# Mutational analysis of a minibinder against a Bacillota cupin domain

The target was a cupin domain from Bacillota.

Target sequence: MEIERRENANGGKGTIFVKRILNEEELNGKCKMFAEVTIPAGCSLGYHVHSRESETYYIVKGQGEYNDNGTTRIVNPGDRTFTPDGCGHGIANNTEEELVFMALIIPD

Starting binder sequence: GPSREERRLRRMIRRSKKIIDKLKYAIKHPNSAEAKTARFFMGAEGIKKNLKNAQAVYKQLQRRLAAVLAAQ

Predicted complex (target, then binder):
Amino acid sequence: MEIERRENANGGKGTIFVKRILNEEELNGKCKMFAEVTIPAGCSLGYHVHSRESETYYIVKGQGEYNDNGTTRIVNPGDRTFTPDGCGHGIANNTEEELVFMALIIPD
Amino acid sequence: GPSREERRLRRMIRRSKKIIDKLKYAIKHPNSAEAKTARFFMGAEGIKKNLKNAQAVYKQLQRRLAAVLAAQ
């Protein structure tokens, strides 16, 4: 699948890269997205609220500062996050190395 | 007792309200820790947009709960 560039995603800083692992046919209406997200040093994916869906990140590489419905924490490889319907989140890379995580969006 | 779906919706409503309250506080108190966090993750222009989105989700969840209660 082609890698999508997103500038200032959801009000974040800089550019992020999204590589969708499954296409729409393969998702089969069961998931909205399964993607590998790369956030370069100093970039971020801005805070956003989910409706009628949840989102999970699984951290593969690097370190992120994660905003979990208004409260922040550091996430490292092997950590996972879960944002339920009605909640929001965002993630920033304040390090000098790239941050890579898998993102899974499951509809209600 | 309450159904599984009712309990689920009530949890989601409580969580949704938590972020609404934080965003309202951030707007009202621009020098607060809440406001600094909000600006960091949303940008200065995104706070009101995220508040409106969160409020819409909250109302939708309340309508869903009402429908579940009416069917019981």

All structures and effects on binding described here were computed, not measured.

## Contacts around target Y47 and S51

The double mutation S16N/M42S, made in the starting binder, caused a large decrease in predicted affinity. In the parent, binder S16 only grazed target G86, while binder M42 lay against target Y47. Serine is too short to replace methionine on an aromatic ring, and asparagine may have crowded G86. The mutant could not be placed reliably on the target, however, and the two effects could not be separated. The starting design remained the parent.

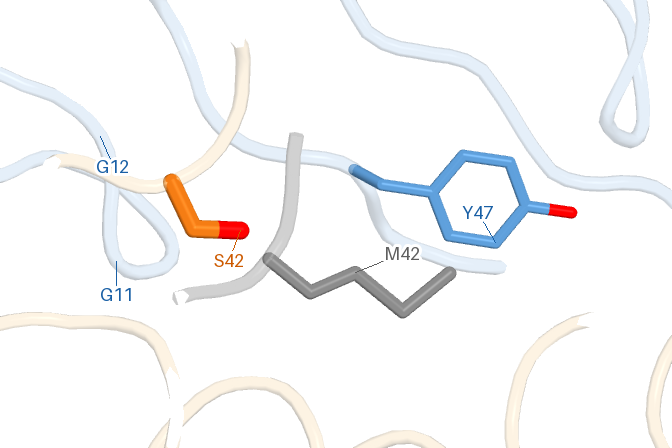
M42S near target G11, G12 and Y47, with the old side chain in gray, the new one in orange and target residues in blue. These views use one predicted model apiece and draw its polar contacts as dashes; some don't hold up in repeat predictions, and the text doesn't count them.

With Q60F, computed binding went down sharply. Binder Q60, in helix 3, had formed a hydrogen bond with target S51, which a phenyl ring cannot do. No dependable complex was obtained, but a bulky nonpolar group probably suited this polar loop poorly. Glutamine was retained.

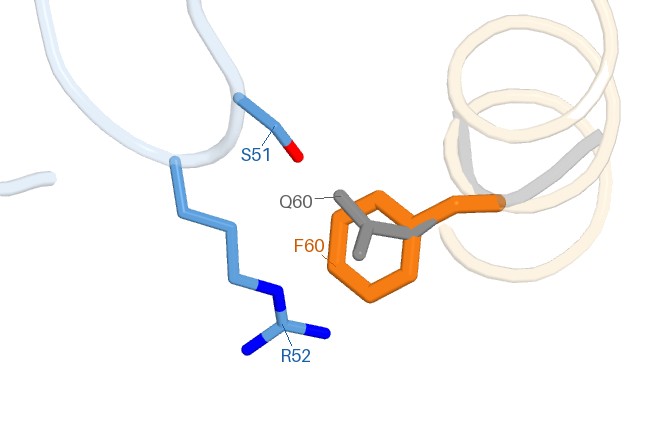
Q60F laid onto the parent's pose, with target S51 and R52.

K22W produced a large increase in predicted affinity. Binder K22, in helix 1, had rested on target G70 and hydrogen-bonded to its backbone and to target T71. Tryptophan gave up those bonds but lay against both G70 and target Y47. Elsewhere, binder I19 gained contact with target C87, binder F40 reached target E65, and binder N50 formed a hydrogen bond to the Y47 backbone. The broad indole ring may have buried more surface and seated the whole binder more closely. This mutant became the parent.

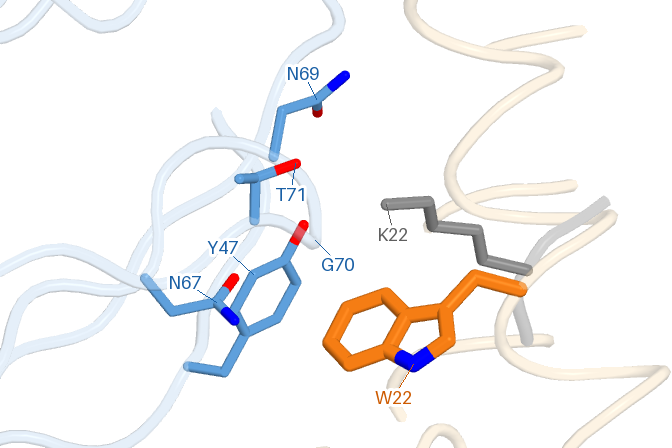
K22W with target Y47, N67, N69, G70 and T71.

N50W was computed to be strongly unfavorable. In the parent, binder N50 sat against target Y47 and hydrogen-bonded to its backbone. The mutant's binding mode was uncertain, but the much larger tryptophan probably could not fit where a small amide had approached the target's main chain. The mutation was dropped.

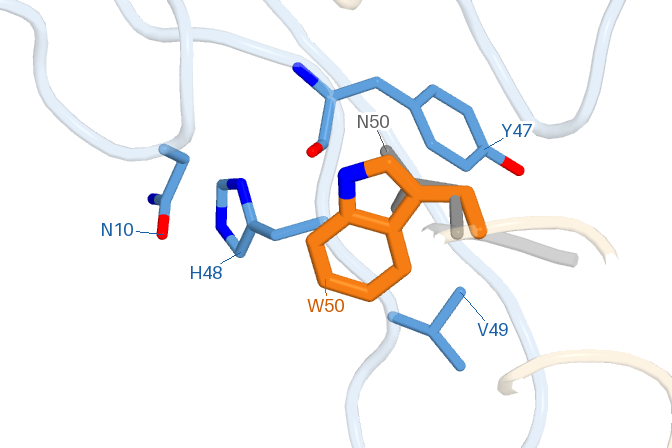
N50W with target N10, Y47, H48 and V49.

## The surface spanning target N69, G86 and Y47

Predicted affinity increased with R15N. Both arginine and asparagine at this helix 1 position touched target C87 and hydrogen-bonded to target N69 through the binder backbone, an interaction that needs no particular side chain. The only contact change was that binder I19 no longer met target Y47, so the contacts did not explain the gain. R15N was carried forward with K22W.

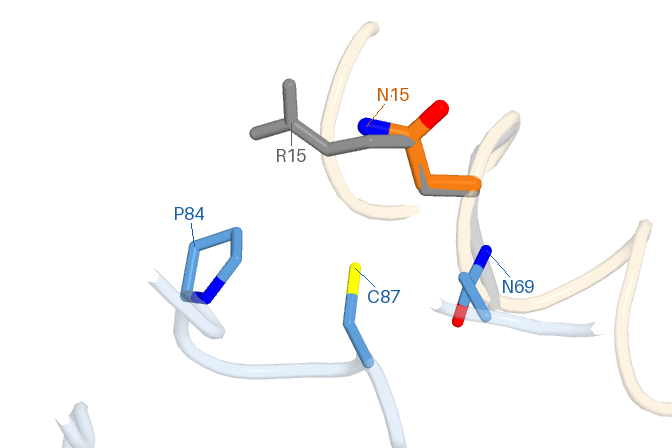
R15N with target N69, P84 and C87.

M42H lowered computed binding by a wide margin and was not kept. Binder M42, in helix 2, had been in contact with target Y47, and the mutant gave no trustworthy bound structure. A flexible, nonpolar methionine can mold itself to a ring in a way that the rigid, more polar histidine may not. A need for such packing would also fit the earlier double mutant containing M42S.

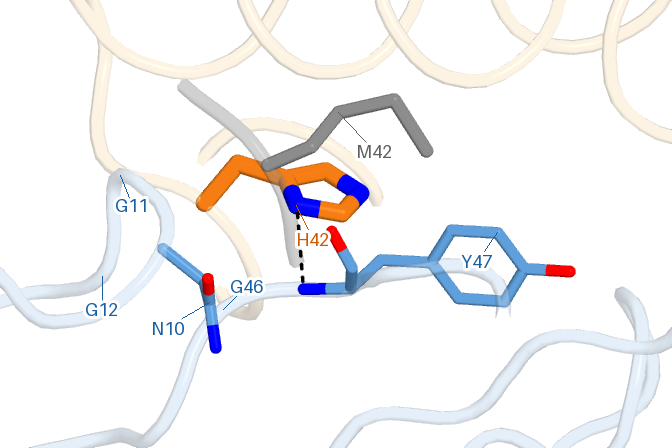
M42H with target N10, G11, G12, G46 and Y47.

For S16H, predicted affinity decreased steeply. Binder S16 made only glancing contact with target G86, and the histidine mutant could not be positioned with confidence. A lightly engaged residue can still occupy a tight space, and an imidazole ring may have been too large beside this loop. The result for S16N/M42S was compatible with that reading. Serine stayed in the parent.

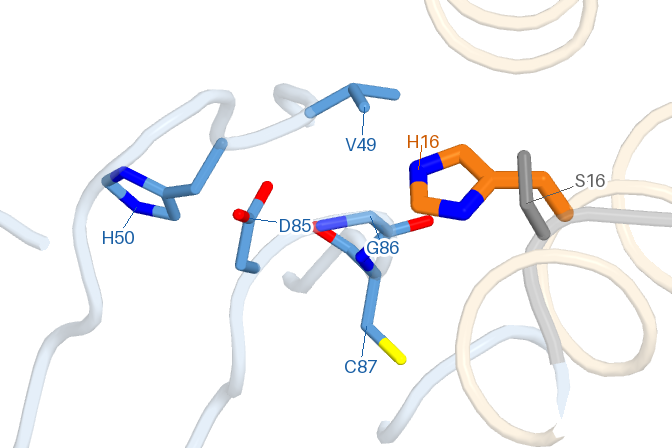
S16H laid onto the parent's pose, with target V49, H50, D85, G86 and C87.

The pair F41V/V57Y was computed to be highly unfavorable. Binder F41 had nestled among target E65, N67, T72, G90 and I91, with its backbone hydrogen-bonded to that of target Y47. Binder V57 had contacted target V49 and G86. Valine probably left much of the phenylalanine site empty, while tyrosine may have overfilled the space at position 57. Without a reliable complex or the single mutants, the loss could not be assigned to either mutation, and neither was kept.

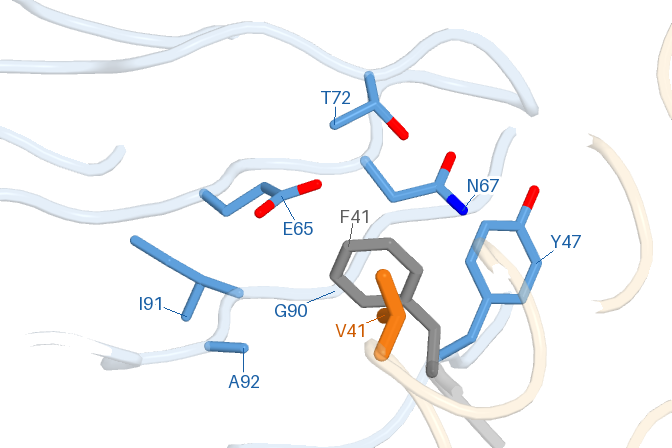
F41V with target Y47, E65, N67, T72, G90, I91 and A92.

With W22I, computed binding went down. Isoleucine still met target G70 but, unlike tryptophan, did not reach target Y47. The rest of helix 1 also changed partners: binder N15 and I19 lost target C87, I19 exchanged target N69 for Y47, and binder S16 settled against target G86. Since lysine had also lacked the Y47 contact, spanning G70 and Y47 was a likely source of tryptophan's advantage. W22 was retained.

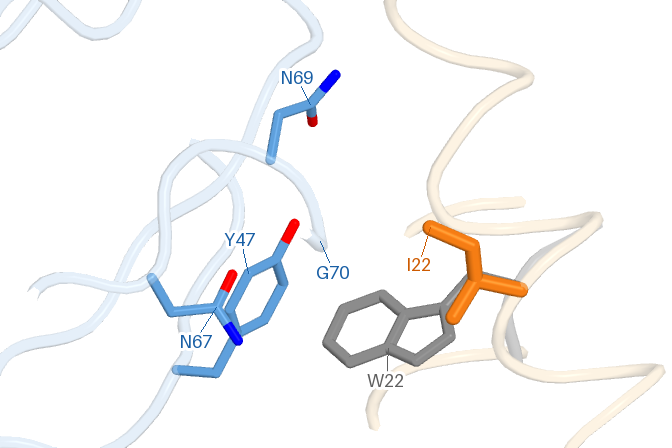
W22I with target Y47, N67, N69 and G70.

## The target loops at D85, D108 and G11

M12N increased predicted affinity. Binder M12 had simply leaned on target D85, whereas asparagine kept that contact and added a hydrogen bond to the D85 backbone. Binder S16 also closed against target G86 and hydrogen-bonded to its backbone, and binder I19 regained target Y47. A short polar side chain appeared to match this acidic loop better than methionine, perhaps letting helix 1 draw nearer. This mutant became the parent.

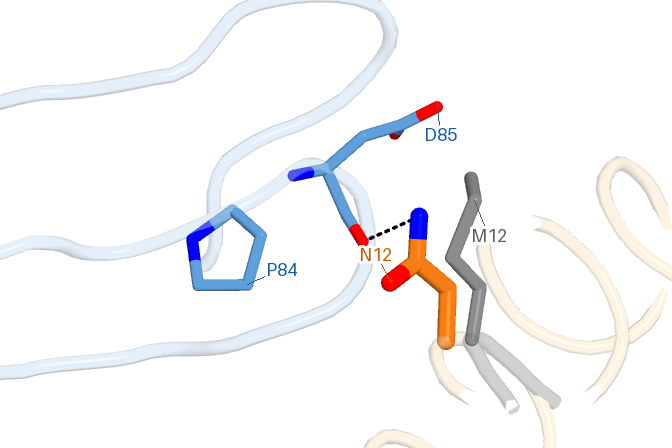
M12N with target P84 and D85.

R8S left computed binding essentially unchanged. The salt bridge between binder R8 and target D108 disappeared, serine found no lasting partner, and binder I19 lost contact with target Y47. The salt bridge seemed to contribute little, as is common when water competes for charged groups. The parent kept R8.

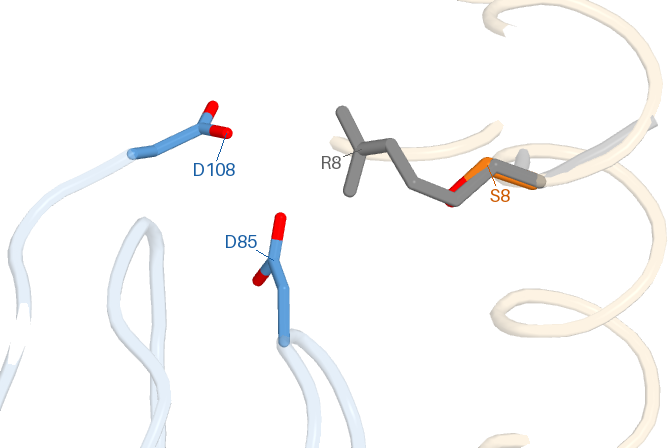
R8S with target D85 and D108.

Predicted affinity decreased with G43E. Binder G43, in a loop, had only brushed target G11, while glutamate lay against it and formed a hydrogen bond between the two backbones. Binder I19 lost target Y47, although the same loss had done no evident harm in R8S. The contacts therefore did not account for the decrease. Glycine may have allowed a loop shape that was costly for glutamate, and it remained in the parent.

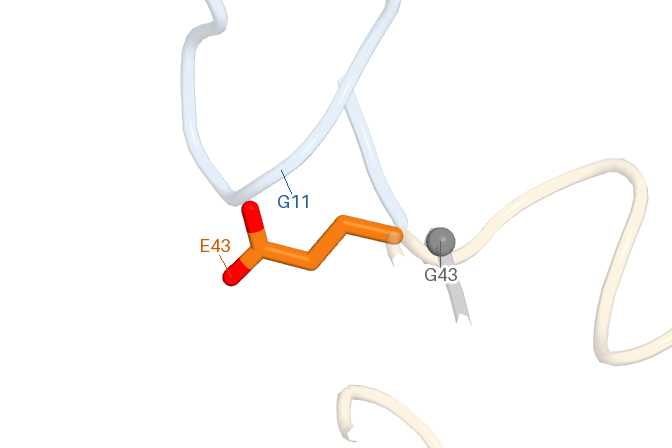
G43E with target G11.

## The target strand from Y47 to V49

The double mutation I19G/N53K was computed to be favorable. Binder I19 had contacted target Y47, N69 and C87, whereas glycine merely skimmed N69. In helix 3, binder N53 had lacked a stable partner, and lysine now lay against target V49, presumably through its hydrocarbon stem. Binder A54 also reached V49, and binder L61 met target D85.

In exchange, binder N12 lost its hydrogen bond to the D85 backbone, binder N15 lost target C87, and binder F40 lost target E65. Removing bulk from helix 1 may have let helix 3 settle closer, but neither mutation was tested alone, so the gain belonged to the pair. Both were carried forward.

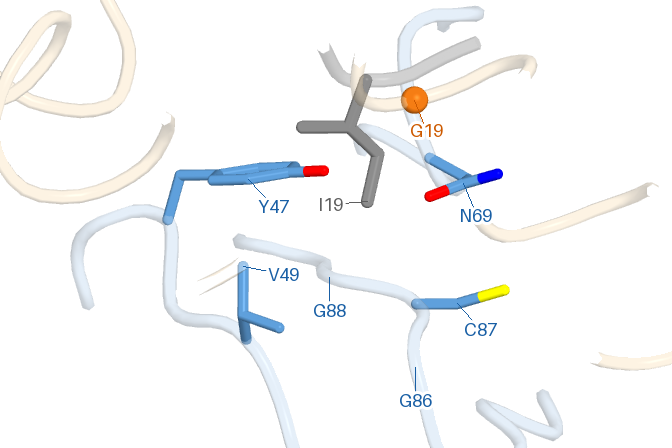
I19G with target Y47, V49, N69, G86, C87 and G88.

N50F brought computed binding down. Phenylalanine contacted target Y47 and H48 but could not supply the hydrogen bond that binder N50 had made to the Y47 backbone. Further along helix 3, binder K53 and A54 lost target V49, and binder V57 lost target G86. Together with N50W, this suggested that an aromatic ring here both removed a useful polar bond and propped the helix away from the target. Asparagine was retained.

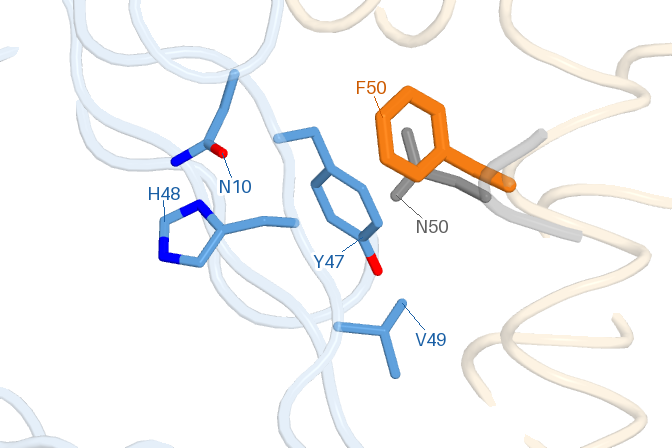
N50F with target N10, Y47, H48 and V49.

## Polar positions on binder helices 1 and 2

R39E had no appreciable effect on predicted affinity. Neither arginine nor glutamate at this helix 2 position made a persistent contact with the target, which probably explained why reversing the charge was tolerated. The parent was unchanged.

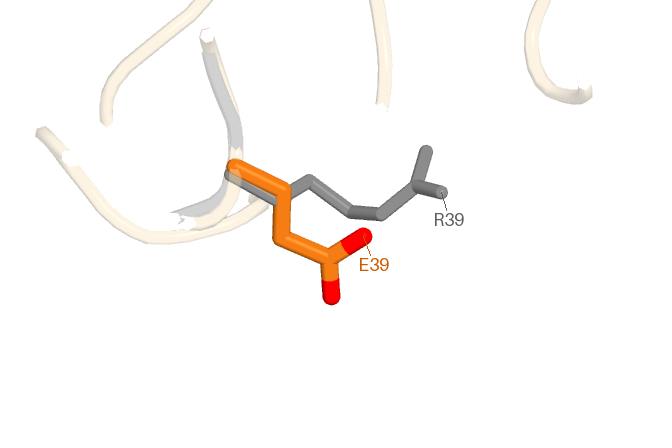
R39E, with no target residue close enough to be drawn.

With R8E, computed binding stayed about level. The salt bridge from binder R8 to target D108 was lost, and glutamate made no stable contact in its place. As with R8S, the result implied that a positive charge here was dispensable, and even a negative one carried no evident penalty. The mutation was not adopted.

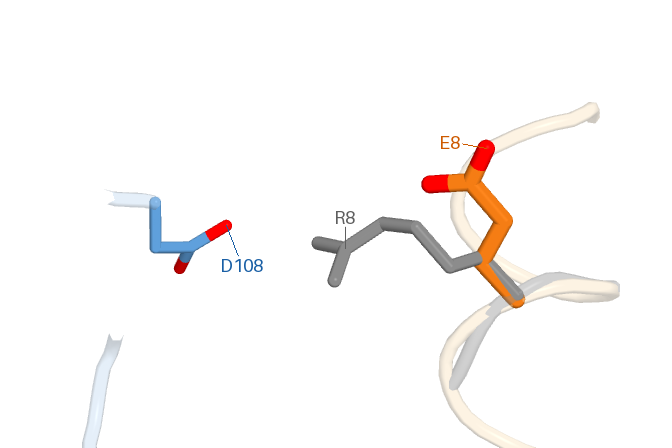
R8E with target D108.

N15K was computed to be roughly neutral. The hydrogen bond from the binder backbone to target N69 persisted, and lysine added a contact with target P84 that brought no clear benefit. Because lysine was tolerated, length or positive charge alone was unlikely to explain why arginine had fared worse than asparagine in an earlier parent. N15 was kept.

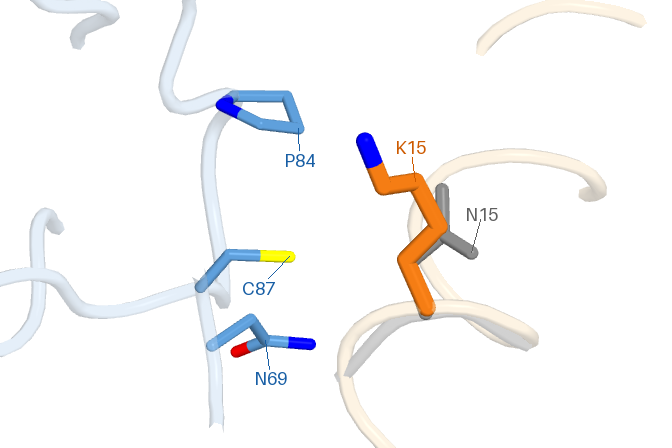
N15K with target N69, P84 and C87.

## The interface as a whole

The best design was M12N/R15N/I19G/K22W/N53K. Its predicted affinity was far higher than that of the starting binder, and its interface was modelled with confidence.

Final binder sequence: GPSREERRLRRNIRNSKKGIDWLKYAIKHPNSAEAKTARFFMGAEGIKKNLKKAQAVYKQLQRRLAAVLAAQ

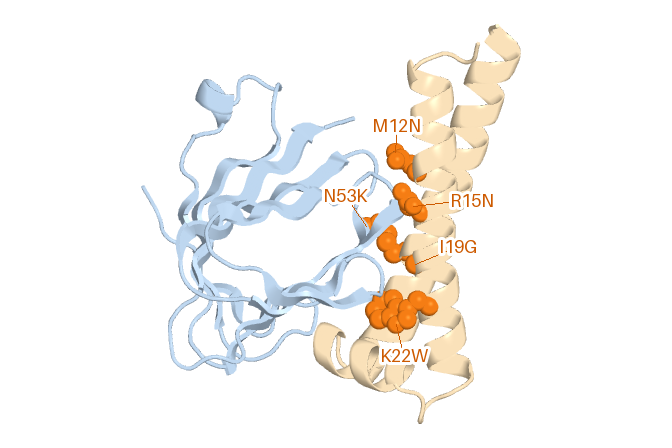
The final complex, with the target in pale blue, the binder in pale orange and the side chains that differ from the start as orange spheres.

The predictions favored a binder that surrounded target Y47 and engaged its backbone. This meant a large aromatic residue at binder position 22 to span target Y47 and G70, a flexible nonpolar methionine at 42, and a small hydrogen-bonding amide at 50. Binder F41 covered the neighboring strands, flanked by F40 on target A92, although the contribution of each was not isolated.

Along the target loops, the predictions favored modest polar side chains: asparagine at binder position 12, serine at 16 beside target G86, and glutamine at 60 for target S51. Position 15 bonded through its backbone and accepted asparagine or lysine. Glycine at 19 and lysine at 53 were favored as a pair, with helix 3 lying across target V49. Binder R64 formed salt bridges with target D85 and D108 but was never varied, while charge at binder positions 8 and 39 mattered little.

The changes to avoid, by these predictions, were bulky rings at binder positions 16, 50 and 60, a smaller side chain at 22, a polar one at 42, glutamate in place of the loop glycine at 43, and the combination F41V/V57Y.